# Fitting a minibinder to a stress-induced bacterial protein

A tryptophan, bearing the largest of the amino acid side chains, sits in a loop of the various environmental stresses-induced protein from Pseudomonadota. This protein is our target, and its intended partner is a 67-residue minibinder.

Target sequence: MQINRFDFASLPVSPWRNGGGETREIVCQPAEGANFDWRASIATIAQDGPFSAFDGIDRSITLLEGDGVRLVGDGIDHRLVMPGEPFAFSGDVALQAQLLGGVSQDFNIMTRRGRWRATVRRQTAACELPAGQAGVWYVLRGDWRLPADVRLGVRQGGWWPEGAQGGSAVPQSDDALALWADLSRL

Starting binder: MPPIYVERDHQRNPALFLNPEAVKGMSVAEIFEIYKEEGGPISSEFFEHFSEEEIAEFKRLLEEAKQ

All structures and outcomes here are computed, with no laboratory measurement behind them. Each round makes substitutions in the best binder so far, called the parent sequence, and is judged against it.

## Round 1: V6A + L62P

Binder Val6 lies in the first strand and Leu62 in the third helix. Their partners are unknown, since the starting binder cannot be reliably placed on the target. Per the model, the pair probably impairs recognition. The variant is also unplaced, so contacts offer no explanation, although proline may disrupt the helix.

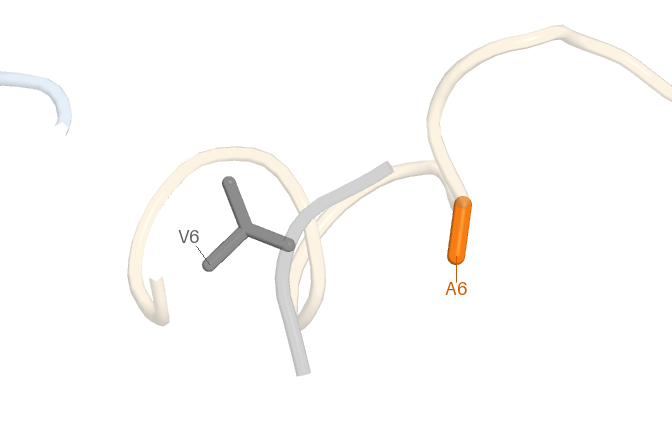
V6A, with the old binder overlaid on the new pose, the old side chain gray and the new orange; target residues, otherwise blue, are too distant to appear. In every panel, a dashed line is a polar contact in that particular model; the text counts only contacts that most of the models share.

## Round 2: D9E + G39W + G40Q

Binder Asp9 in the first strand lengthens, and two loop glycines acquire side chains; none has known partners. In prediction, the mutant looks like a step backward. No reliable pose emerges, and the loop may have lost useful flexibility.

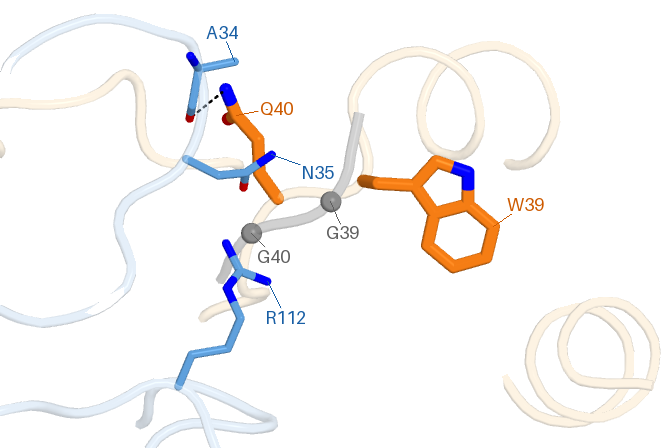
G39W + G40Q near target Ala34, Asn35 and Arg112.

## Round 3: R12M + A15P + L62I

Binder Arg12 and Ala15 in the second strand change along with Leu62, all still without assignable contacts. When this variant is modeled, the complex is destabilized. Its placement stays uncertain. Proline lacks an amide hydrogen and could disturb the strand, but its effect is not isolated.

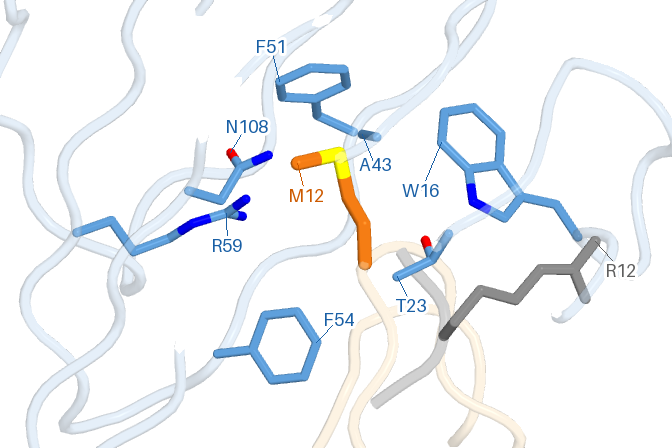
R12M, with the old binder overlaid on the new pose, near target Trp16, Thr23, Phe51 and Phe54.

## Round 4: Q11F + G39N + L62M

Binder loop residues Gln11 and Gly39 and helical Leu62, none with established partners, are replaced together. The predicted verdict is improved binding, and the variant becomes the parent sequence.

A defined interface now appears. Phe11 rests against target Trp16, Phe51 and Ser52, and its backbone hydrogen-bonds to target Thr23. Asn39 touches target Asn35 and hydrogen-bonds to target Arg115 and, through its backbone, Arg112. Met62 makes no persistent contact. Aromatic packing in one loop and polar pairing in the other plausibly anchor the binder, though the credit cannot be divided.

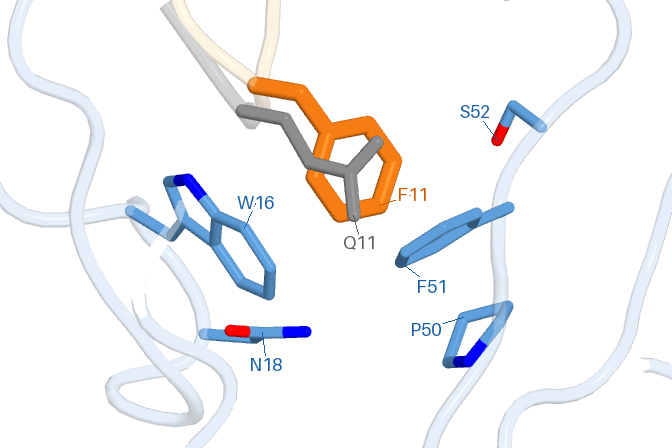
Q11F among target Trp16, Asn18, Pro50, Phe51 and Ser52.

## Round 5: V23T

Binder Val23, a loop residue with no lasting target contact, exchanges a methyl group for a hydroxyl. The model suggests that V23T probably impairs recognition. The pose becomes uncertain. Direct contacts do not explain this, so an effect on the binder's own fold is possible.

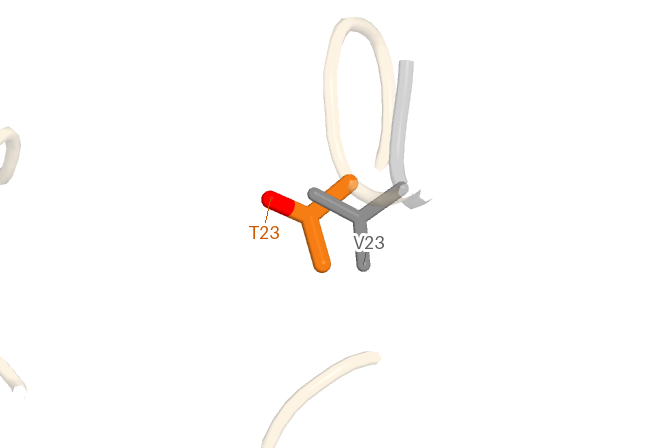
V23T, with no target residue near enough to draw.

## Round 6: R12I

Binder Arg12 touches target Ser14 and Thr23, hydrogen-bonds to the target Pro15 backbone, and bonds through its own backbone to target Arg39. It also lies near the like charge of target Arg17. The R12I mutant looks like a large step backward in the model. No dependable pose remains, suggesting that a branched hydrophobic group fits poorly here, whatever repulsion it relieves.

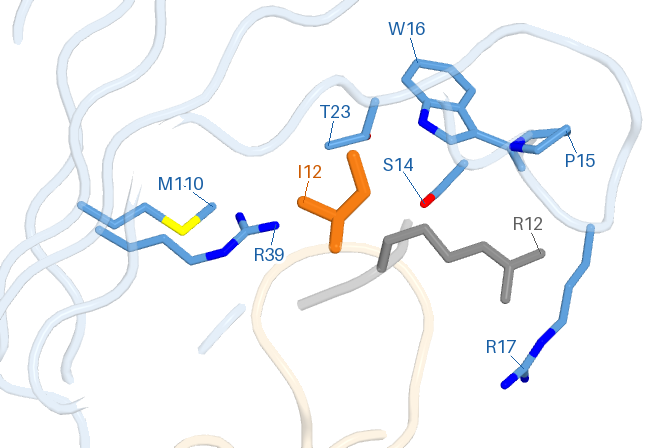
R12I, overlaid on the earlier pose, near target Ser14, Pro15, Arg17, Thr23 and Arg39.

## Round 7: I42V

Binder Ile42, in a loop, only grazes target Phe54. When I42V is modeled, the complex is stabilized, and the substitution is kept. Valine makes equally light contact, but binder Ala15 now meets target Phe54 and binder Pro41 meets target Ile57. The smaller side chain may let its neighbors settle closer.

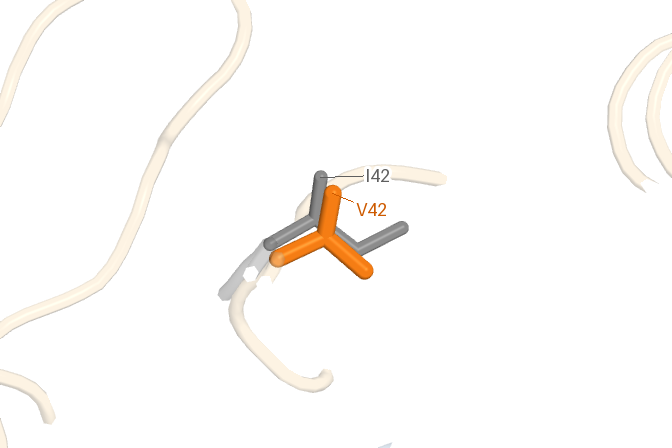
I42V, with no target residue within drawing distance.

## Round 8: F11S + N13K

Binder Phe11 contacts target Trp16 and Ser52. Binder Asn13, in the second strand, hydrogen-bonds to target Arg39 and lies against target Phe54 and Met110. The computed verdict is sharply reduced binding. The variant has no trustworthy placement; losing the ring, putting a positive charge beside target Arg39, or both could be responsible.

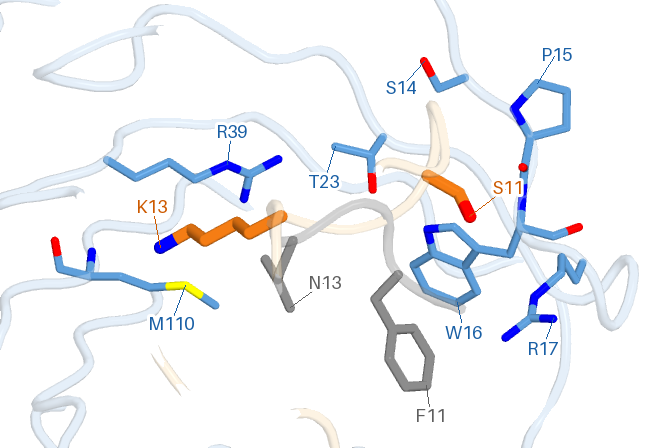
F11S + N13K, overlaid on the earlier pose, near target Trp16, Thr23, Arg39 and Met110.

## Round 9: V6Q + N13V + P41V

Binder Val6 touches target Gly33 and Ala34, while binder Asn13 bonds to target Arg39. The binder's loop residue Pro41 nestles among target Ala34, Phe36, Phe54, Ile57 and Arg112. Per the model, the combination probably impairs recognition severely. With no clear pose to inspect, the loss cannot be traced to one substitution.

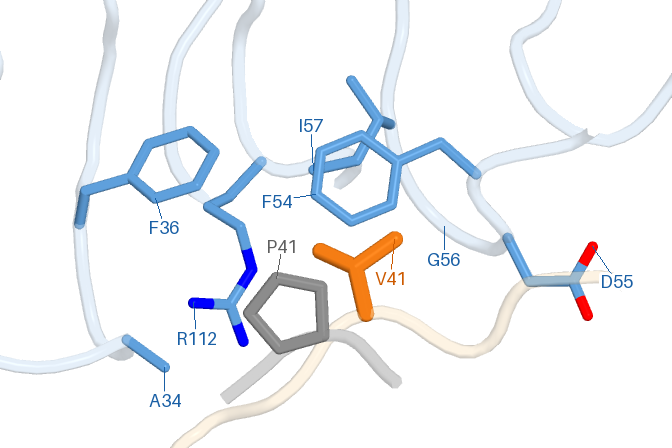
P41V, overlaid on the earlier pose, among target Ala34, Phe36, Phe54, Ile57 and Arg112.

## Round 10: F11E + N39K + P41F

Binder Phe11 adjoins target Trp16, binder Asn39 bonds to target Arg112 and Arg115, and binder Pro41 covers the patch around target Phe36. In prediction, this mutant looks like a wash, and the parent sequence stays.

Glu11 still touches target Trp16 and hydrogen-bonds to the target Ser52 backbone, so a ring seems dispensable here. Lys39 loses the bonds to the arginines. Phe41 covers the patch and pairs its backbone with that of target Ala34, as binder Val42 now does with target Asp55. Gains and losses may cancel.

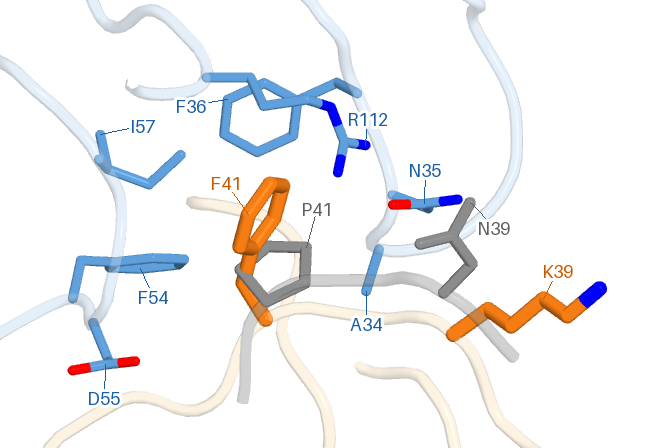
N39K + P41F near target Ala34, Asn35, Phe36, Phe54, Ile57 and Arg112.

## Round 11: H10D + N13I + S44W

Binder His10, in a loop, hydrogen-bonds to target Arg17, and binder Asn13 to target Arg39. Ser44, in the binder's second helix, brushes target Ser52 and Ala53. When the substitutions are modeled, the complex is greatly destabilized. Its pose is unresolved. Lost hydrogen bonds or crowding by tryptophan might outweigh any attraction between aspartate and target Arg17.

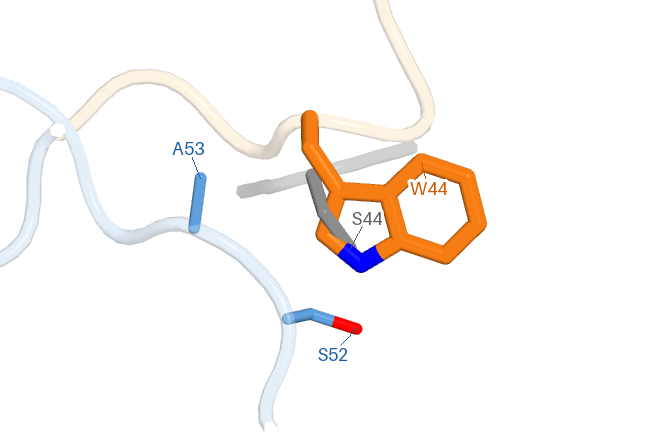
S44W, overlaid on the earlier pose, beside target Ser52 and Ala53.

## Round 12: N13V

Binder Asn13, which contacts target Arg39, Phe54 and Met110, now changes alone. The predicted verdict is much weaker binding. The binder can no longer be placed with confidence. Valine's side chain cannot hydrogen-bond to target Arg39, and this parent sequence may depend on that bond.

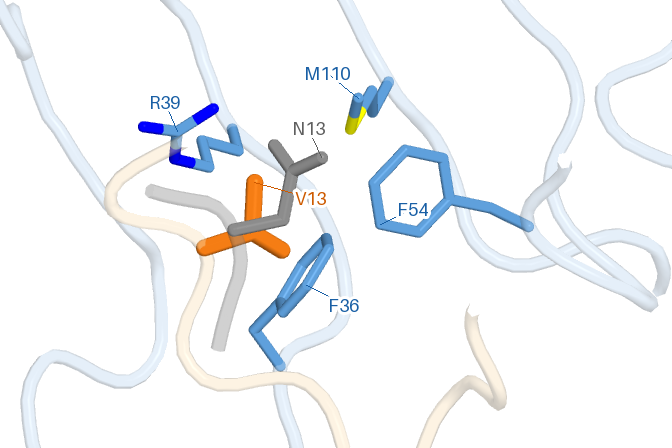
N13V among target Phe36, Arg39, Phe54 and Met110.

## Round 13: H10S + P41V

Binder His10 leans on and bonds to target Arg17, while binder Pro41 sits against target Phe36, Phe54 and Ile57. According to the model, the pair probably enhances recognition, and both substitutions carry forward.

Ser10 pairs backbone to backbone with target Arg17. Val41 retains the hydrophobic contacts and pairs likewise with target Ala34. Binder Val42 and Ser44 gain main-chain bonds to target Asp55 and Ala53, respectively, although some contacts disappear, including binder Ala15 with target Phe54. Replacing proline frees a backbone amide, which may help the loop align.

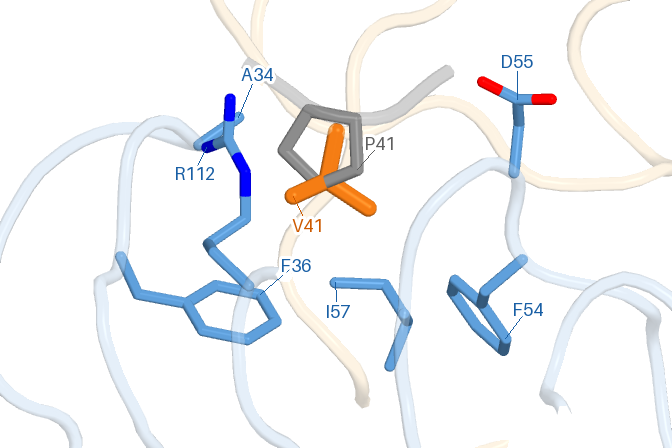
P41V among target Ala34, Phe36, Phe54, Asp55, Ile57 and Arg112.

## Round 14: R12L + L16W + V42L

Binder Arg12 contacts target Ser14, Pro15 and Arg39. Leu16, on the same binder strand, touches target Ala34, and binder Val42 pairs with target Asp55. The modeled mutant looks like a major step backward.

Leu12 lies against a different surface, formed by target Trp16, Ala43, Phe51 and Asn108. The binder's new Trp16 reaches target Phe36, and Leu42 preserves valine's contacts. However, binder Ser10, Phe11 and Asn39 lose hydrogen bonds to target Arg17, Thr23 and Arg115, respectively. The added hydrophobic packing may pull the binder out of register.

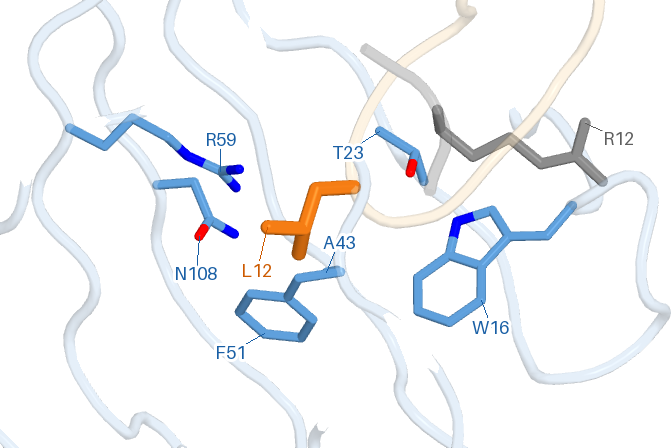
R12L, with the old binder overlaid on the new pose, near target Trp16, Thr23, Ala43, Phe51 and Asn108.

## Round 15: V6Q

Binder Val6 rests on target Gly33 and Ala34. When V6Q is modeled alone, the complex is strongly destabilized. No reliable pose survives. In this parent sequence, compact, strand-favoring valine may provide support that flexible glutamine cannot.

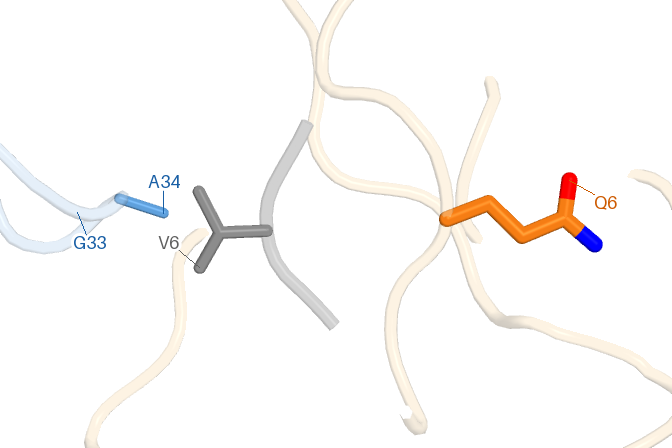
V6Q, overlaid on the earlier pose, beside target Gly33 and Ala34.

## Round 16: V6Q + R12G + N13V

Binder Val6 touches target Gly33 and Ala34, binder Arg12 contacts target Ser14, Pro15 and Arg39, and binder Asn13 meets target Arg39 and Phe54. The predicted verdict is improved binding, and all three substitutions are kept.

Gln6 hydrogen-bonds to the target Ala34 backbone. Gly12 retains the backbone bond to target Arg39, and Val13 lodges among target Phe36, Arg39, Phe54 and Met110. Binder Pro14 trades target Phe36 for Cys28 and Gly33.

V6Q and N13V are each strongly unfavorable alone, so context evidently matters. Glycine may give the strand freedom to accommodate them, although R12G is never tested by itself.

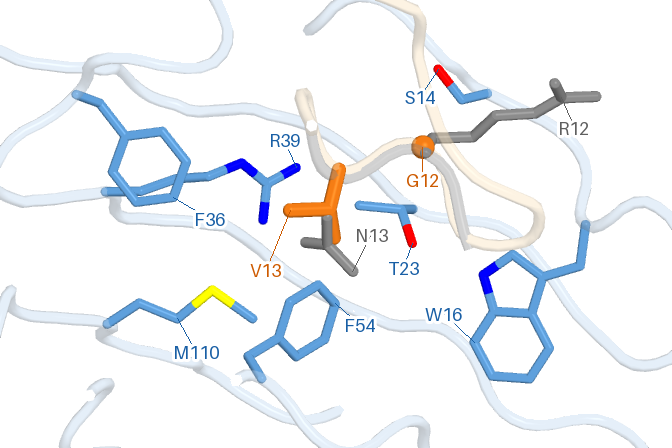
R12G + N13V near target Trp16, Phe36, Arg39, Phe54 and Met110.

## The resulting design

Round 16 yields the best design, with a confidently modeled interface and far better predicted binding than the start. It carries V6Q + H10S + Q11F + R12G + N13V + G39N + P41V + I42V + L62M.

Final binder: MPPIYQERDSFGVPALFLNPEAVKGMSVAEIFEIYKEENGVVSSEFFEHFSEEEIAEFKRLMEEAKQ

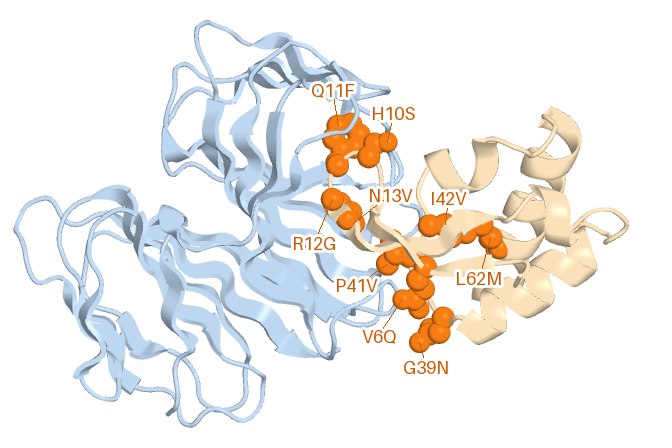
The final complex, with the target pale blue, the binder pale orange and side chains that differ from the start as orange spheres.

## What this target wants from a binder

The predictions favor compact hydrophobic residues around target Phe36: binder Val41 toward target Ile57, and binder Val13 toward target Phe54 and Met110. Val13 is favored only alongside binder Gly12 and Gln6; with Arg12, the preference is for Asn13 and Val6. Binder position 11 should reach target Trp16, as phenylalanine does, though glutamate is tolerated in one combination.

Polar contacts surround this center. The backbones of binder Ser10, Val41, Val42 and Ser44 pair with target loops, and binder Asn39 offers a neutral partner to target Arg112 and Arg115. Binder Arg8 and Glu45, neither of them varied, form predicted salt bridges with target Glu25 and Arg17, respectively.

The predictions discourage bulky hydrophobic residues at binder position 12, threonine at 23, and V6Q or N13V alone. Above all, they favor side chains that fit together while preserving the backbone hydrogen bonds across the interface.